# Fitting a minibinder to a receiver protein

Acidic and nonpolar side chains lie close together on the surface of this target, a response regulator receiver protein from Chthoniobacter. That poses a chemical problem: covering nonpolar groups is favorable, but stripping water from a nearby charge is costly.

The target sequence is: MHGLKIAVVDDDDLIREVICETVRQSLAGAIVADYVSARQVFHEVETGTVDLLITNCHMPDMDGPTLVRSLRKQKHALPIIMISGSDDARRLGEEAGIDRFVAKHLIHPDLEDSLHALLEKPRAVAH

The starting binder, a helical protein of 83 residues, is: MQKEALYLLIKGAKAIIESLKEKLKNDPDMQKQAEILEMKLSNILKKLPKMDDDEVESAKYYVYNAMYLFRRKAQRVLEEQQQ

This is the structural model for those sequences.
């Protein structure tokens, strides 16, 4: 996984930090870029430099499901993991087109397992 | 009650961090990481009286996960020193 760019978006500074450190410990050599807003990460994915996106569900301005739907509408097939503590977030994320959902209380081991599953054998998201 | 649980969780976390700092006293990077984590835990305690329920729950997720990651990294460093 050396050289892969993992984008992380969550408006909660504390949770975003935990997610980034989990990625760094799980994927040696990965480049982790974090963002506080979905709008920032949307522009980054448009450049084609992001190999996997990790997003929160409920965020101010643009939420995770809206971000995911927008990326899929533009035919971006990159793997997307949604991390949330909300019961509705799994359904909302799956309807929007995420590849994996991870509950915030299960980041270990579920986030690490999801990273390995999606990056060792990346899958097309477009159906 | 949620605030008291978070307070106790943080106090326990700080005790664990101090124990690991002693075992890692010759590792400047781990000392720095421990001090940063302690500072963040202290900042949560400062904000605790004003937190709402969602903020308390988010802070609990942070403490559990940050401690898991710190302890795992500390364990890897200790194991590497024994090789």
């Amino acid at each position: 996984m050396h050289g892969l760019k993992i984008a992380v978006v969550d408006d909660d500074d504390l949770i975003r930090e935990v997610i980034c450190e989990t990625v760094r410990q799980s994927l040696a050599g990965a480049i982790v870029a974090d963002y506080v807003s979905a709008r920032q990460v949307f522009h980054e994915v448009e450049t084609g430099t992001v190999d996997l996106l990790i997003t929160n569900c409920h965020m101010p301005d643009m939420d995770g499901p809206t971000l995911v739907r927008s990326l899929r509408k533009q035919k971006h097939a990159l793997p997307i993991i949604m991390i949330s503590g909300s019961d509705d977030a799994r359904r909302l994320g799956e309807e929007a087109g995420i590849d994996r959902f991870v509950a915030k209380h299960l980041i270990h081991p579920d986030l690490e397992d999801s990273l390995h599953a999606l990056l060792e054998k990346p899958r097309a998201v477009a159906h | 009650m949620q605030k008291e649980a978070l307070y106790l969780l943080i106090k326990g976390a700080k005790a664990i961090i101090e124990s690991l700092k002693e075992k890692l006293k010759n590792d400047p990077d781990m000392q720095k990481q421990a001090e940063i984590l302690e500072m963040k835990l202290s900042n949560i305690l400062k904000k605790l009286p004003k937190m709402d329920d969602d903020e308390v729950e988010s802070a609990k997720y942070y403490v559990y996960n940050a401690m898991y990651l710190f302890r795992r990294k500390a364990q890897r460093v200790l194991e590497e020193q024994q090789q």

Every structure and binding outcome here is computed rather than measured. The starting binder has no reliably predicted position on the target, and each candidate edits the best design so far.

## 1. N65K+L69Y

Binder N65 and L69, both in helix 3, have no dependable contacts yet. With N65K+L69Y, binding drops, per the model. The placement stays uncertain, so contacts cannot explain why.

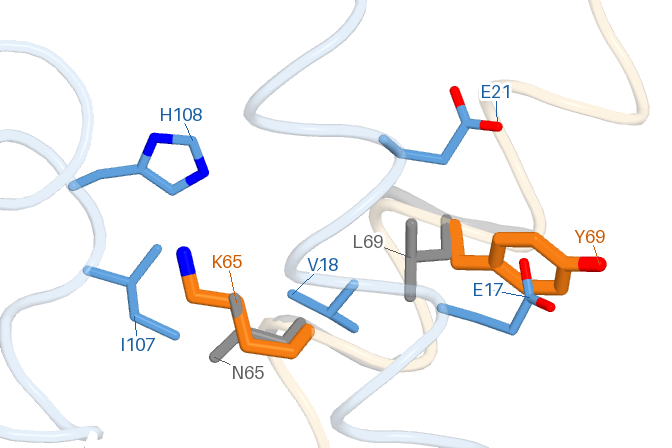
N65K+L69Y near target V18, E21 and I107, with the old binder laid onto the new pose, old side chains gray, new ones orange and target residues blue. Here and below, any dashes link polar atoms that lie close in one sampled model; the discussion ignores those that don't recur across predictions.

## 2. R72Y

R72Y replaces a positive helix 3 residue, whose partners are unknown, with an aromatic one. The edit impairs predicted binding. Again, no reliable pose emerges to interpret.

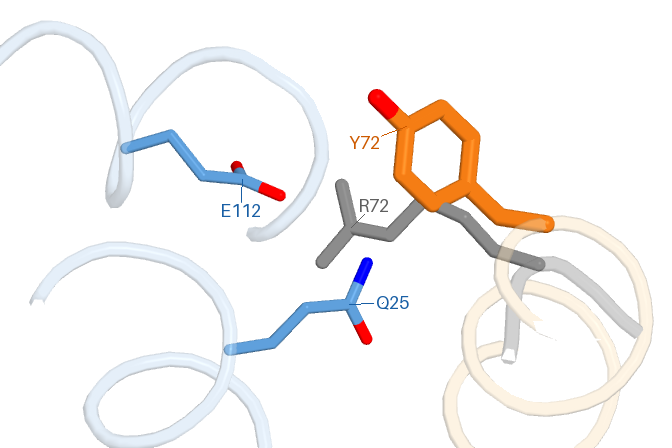
R72Y near target Q25 and E112.

## 3. L69Y+K73R

L69Y+K73R enlarges two helix 3 side chains, neither with established contacts. Modelled binding worsens. The binder still does not settle, and the starting design remains the best so far.

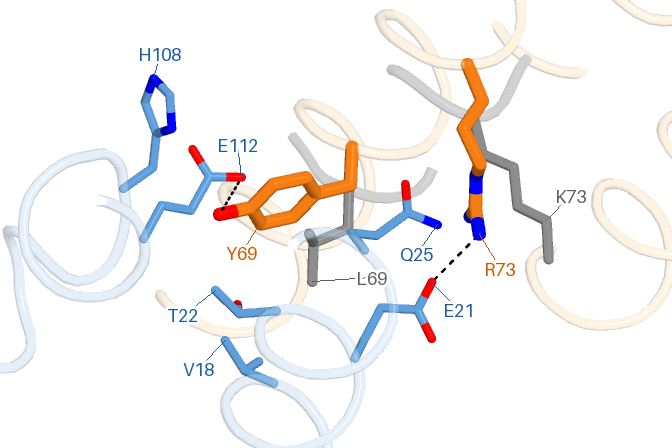
L69Y+K73R near target E21, Q25 and H108.

## 4. S42N+N65I

Binder S42 in helix 2 and N65 in helix 3 have no known partners. S42N+N65I is likely a far better binder than the start, and both edits carry forward.

A credible pose appears, with I65 against target V18 and I107, while N42 makes no lasting contact. Isoleucine covering a nonpolar patch is the plausible explanation, although neither edit is tested alone.

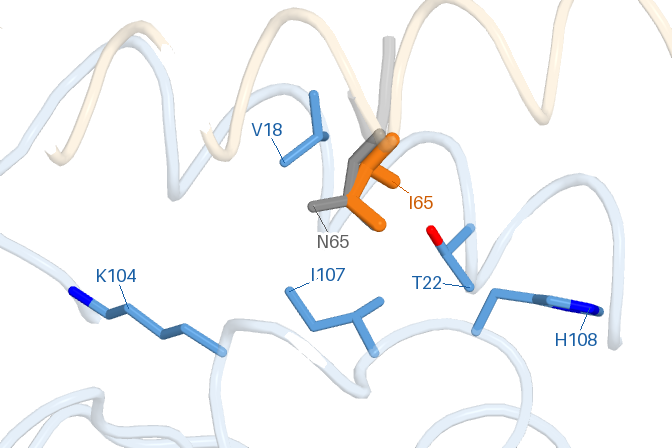
N65I near target V18 and I107.

## 5. K40L

Binder K40, in helix 2, lies against target E17 and forms a salt bridge with it. With K40L, binding falls sharply, per the model. The pose becomes unreliable, suggesting that this design depends on a charge pair that leucine cannot supply.

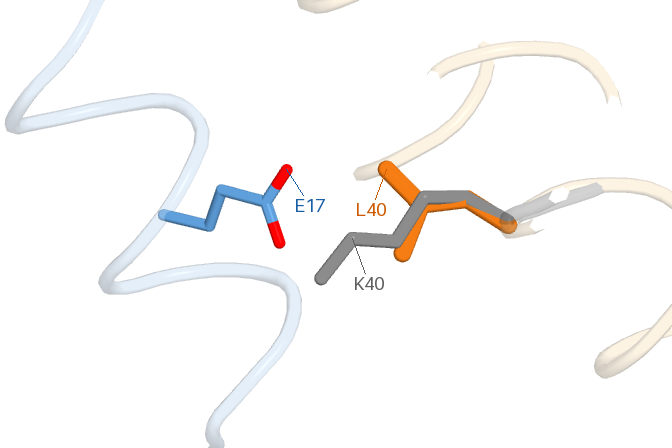
K40L near target E17, with the variant laid onto the earlier pose.

## 6. K40E+S58D

Binder K40 pairs with target E17, while S58 in helix 3 hydrogen-bonds to target D12 and touches I15. K40E+S58D greatly impairs predicted binding. No dependable pose remains. Each edit puts an acid where the target already offers one, so repulsion is a likely cause.

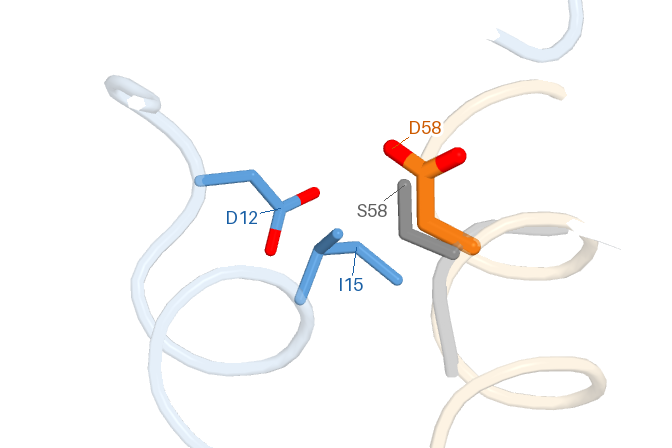
S58D near target D12 and I15, with the variant laid onto the earlier pose.

## 7. L69D

Binder L69 rests on target E21, T22 and Q25. With L69D, modelled binding worsens.

The aspartate hydrogen-bonds to target T22 and H108 and still touches Q25, but sits near the negative E112. Binder Y61 also loses contact with target I15, and binder Y68 its hydrogen bond to H108. Repulsion and lost contacts seem to outweigh the new bonds.

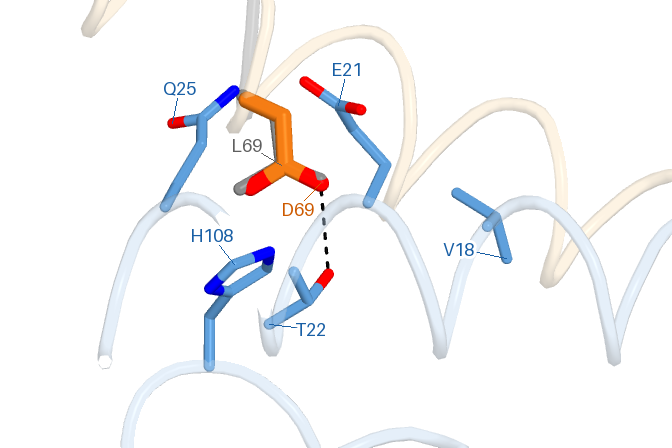
L69D near target T22, Q25 and H108.

## 8. Y62I+K73P

In helix 3, binder Y62 covers target L14, E17 and V18, and binder K73 forms a salt bridge with E21. Y62I+K73P is likely a far poorer binder than the best design so far. Its placement is uncertain. Losing the ring, losing the charge or distorting the helix with proline could each contribute.

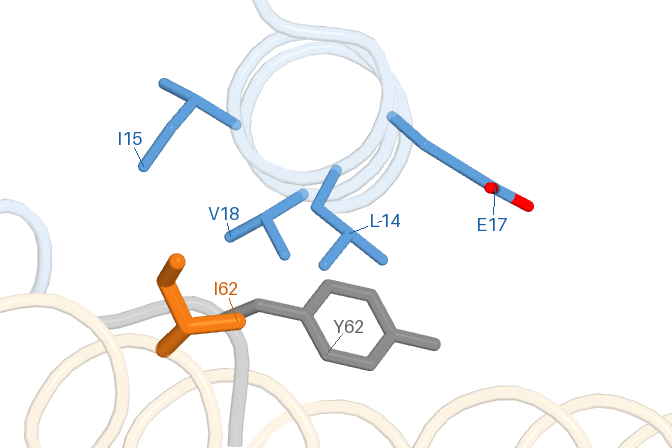
Y62I near target L14, E17 and V18.

## 9. Y62R+K73S

Y62R+K73S replaces the same ring over target L14 and V18 and the same partner for E21. Binding drops steeply, per the model. The pose again becomes unreliable, this time without proline, which suggests that at least one of the original side chains matters.

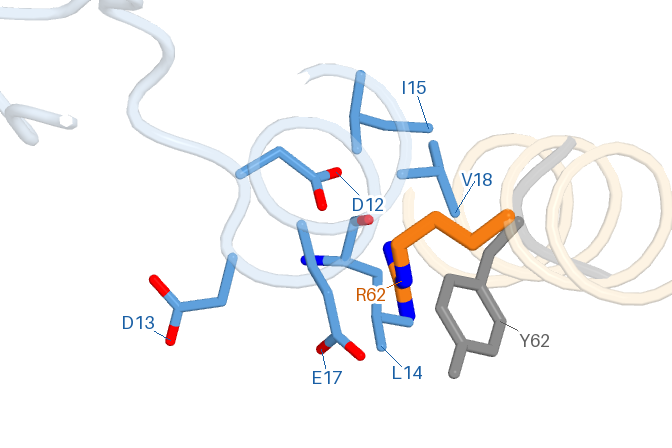
Y62R near target L14, E17 and V18, with the variant laid onto the earlier pose.

## 10. A59R

Binder A59, in helix 3, only grazes target L14. A59R greatly improves predicted binding and is kept.

Arginine forms a salt bridge with target D12 and lies against L14, probably serving both with its charged tip and hydrocarbon stem. Elsewhere, binder L69 gains contact with target V18 and H108, binder S58 and Y61 leave I15, and binder Y68 loses its hydrogen bond to H108.

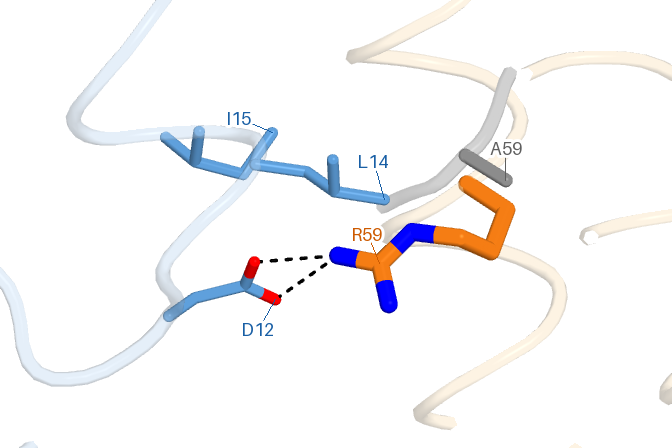
A59R near target D12 and L14.

## 11. Y68N+L69Y

Binder Y68 leans on target H108, and binder L69 now touches V18, E21 and H108. With Y68N+L69Y, modelled binding worsens greatly, and no trustworthy pose remains. Asparagine may cover too little, or tyrosine may crowd the interface. Each candidate containing L69Y has fared worse, but always with a second edit.

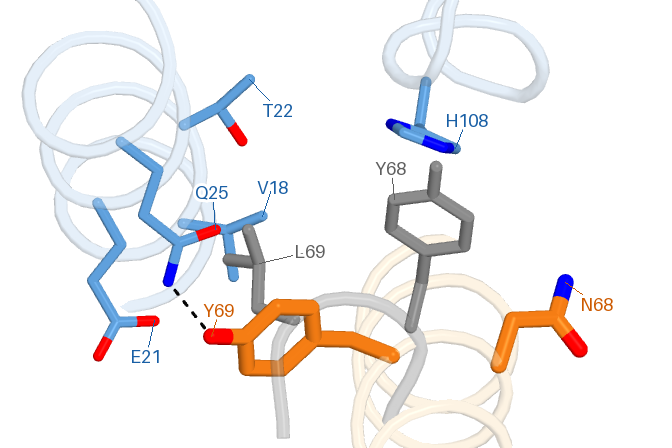
Y68N+L69Y near target V18, E21 and H108.

## 12. R59K

Binder R59 engages target D12 and L14, and R59K preserves its charge. This is likely a poorer binder than the best design so far. Lysine keeps the L14 contact but loses the salt bridge, so arginine's longer reach and broader tip appear to matter.

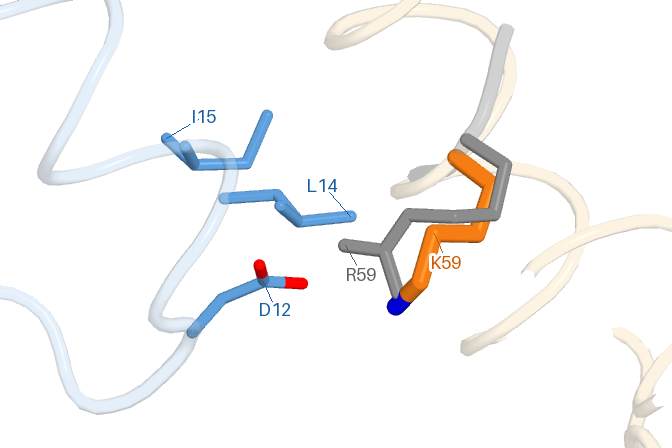
R59K near target D12 and L14.

## 13. K11Q+D52S

Binder K11 in helix 1 and D52 in a loop have no persistent target contacts. With K11Q+D52S, binding holds about steady, per the model. The replacements also stay clear of the interface, which probably explains the result, and neither is kept.

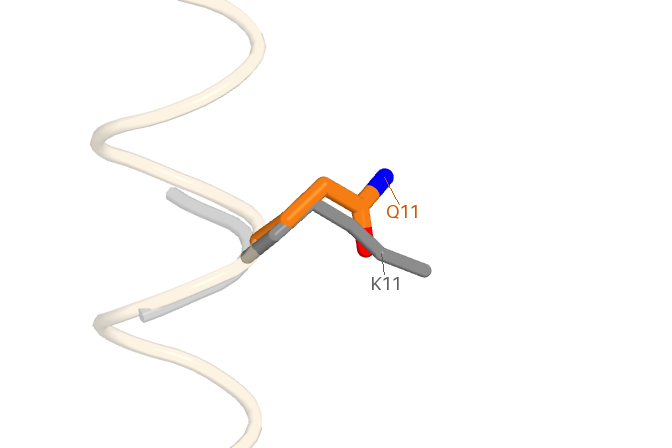
K11Q, with no target residue close enough to draw.

## 14. K40L+Y62A

Binder K40 pairs with target E17, and binder Y62 covers L14 and V18. K40L+Y62A impairs predicted binding.

A pose survives, with L40 against target D13, L14 and E17, but A62 reaches only L14. Hydrogen bonds form between binder N43 and target D13, and at the backbone between binder L69 and target Q25. Binder S58, R59 and Y61 lose contacts with target D12, L14 and K104, respectively. The missing ring and E17 salt bridge may together outweigh the gains.

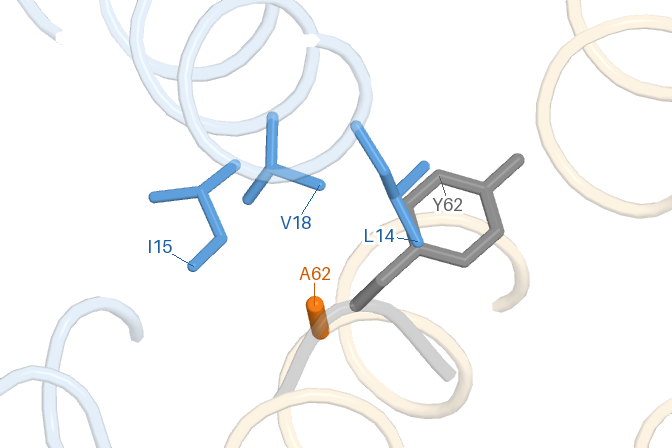
Y62A near target L14 and V18.

## 15. I36K+K40L

In helix 2, binder I36 has no regular target contact, while K40 pairs with target E17. With I36K+K40L, modelled binding improves, and both edits carry forward.

K36 takes over the E17 salt bridge, and L40 lies against target D13, L14 and E17. Binder Y61 trades target K104 for contact with I107 and hydrogen bonds to the H105 and I107 backbone. Binder S58 lets go of target D12, and binder I65 of I107.

Moving the charge one helical turn plausibly frees position 40 for packing. That fits the earlier K40L candidates, which offered no replacement charge, though I36K is never tested alone.

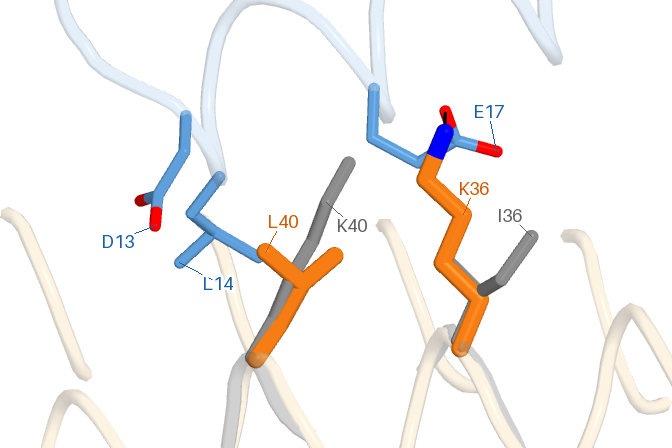
I36K+K40L near target D13, L14 and E17, with the old binder laid onto the new pose.

## 16. E57I

Binder E57 sits in helix 3 without a stable target contact. E57I is likely on par with the best design so far. Isoleucine finds no partner either, so its nonpolar surface apparently adds nothing, and it is not kept.

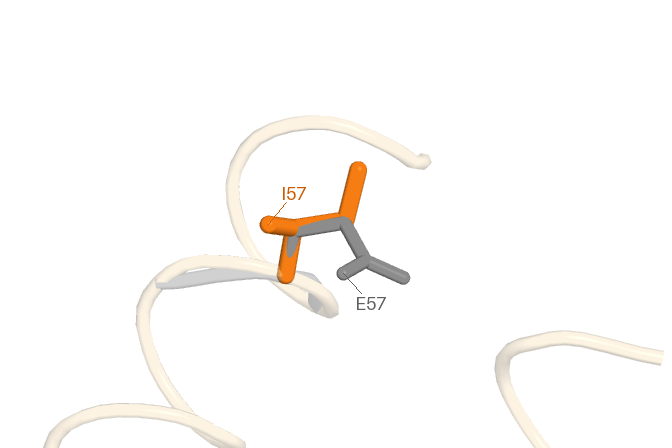
E57I, with no target residue close enough to draw.

## 17. R59Q+L78K

Binder R59 holds target D12 and L14, while L78, further along helix 3, makes no lasting contact. With R59Q+L78K, binding falls sharply, per the model.

The binder adopts a different pose, with Q59 hydrogen-bonded to the backbone of target H105 and K78 still unengaged. Losing the D12 salt bridge is the likely cause, as with R59K, but L78K may contribute.

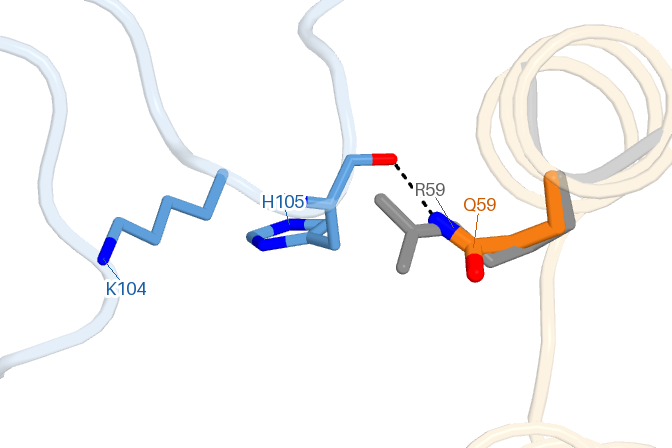
R59Q near target K104 and H105, with the old binder laid onto the new pose.

## What this target wants

The best design overall is candidate 15, carrying I36K+K40L+S42N+A59R+N65I. It has a confidently modelled interface and is predicted to bind far better than the start.

Its sequence is: MQKEALYLLIKGAKAIIESLKEKLKNDPDMQKQAEKLEMLLNNILKKLPKMDDDEVESRKYYVYIAMYLFRRKAQRVLEEQQQ

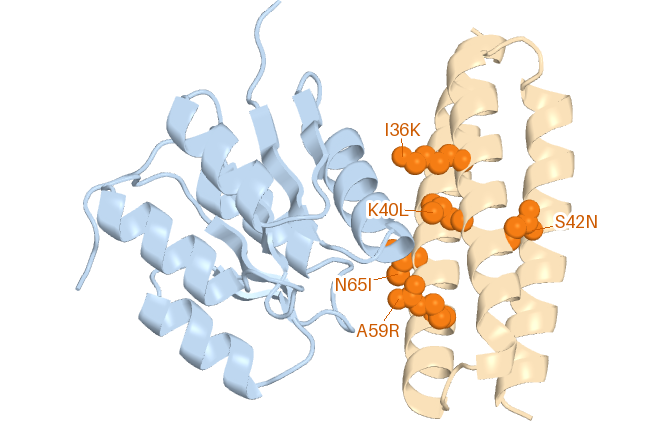
The final complex, with the target pale blue, the binder pale orange and side chains that differ from the start as orange spheres.

The predictions favor a nonpolar and aromatic core on binder helix 3. Y62 covers target L14, I15, V18, K104 and I107, while I65 meets V18 and H108. Binder Y61 hydrogen-bonds to the backbone of the target's H105, I107 and H108 loop, Y68 leans on H108, and L69 rests on E21 and Q25.

Around that core, they favor positive partners for the target's acids: arginine specifically at binder position 59 for D12, lysine at 36 for E17 and lysine at 73 for E21. Leucine suits position 40 when K36 is present. Binder N43 and R72 add hydrogen bonds to target D13 and Q25.

The predictions argue against leaving target D12 or E17 unpaired and against placing acids near the target's own. With less certainty, because the edits came in pairs, they also disfavor replacing binder Y62, Y68 or K73, or putting tyrosine at 69.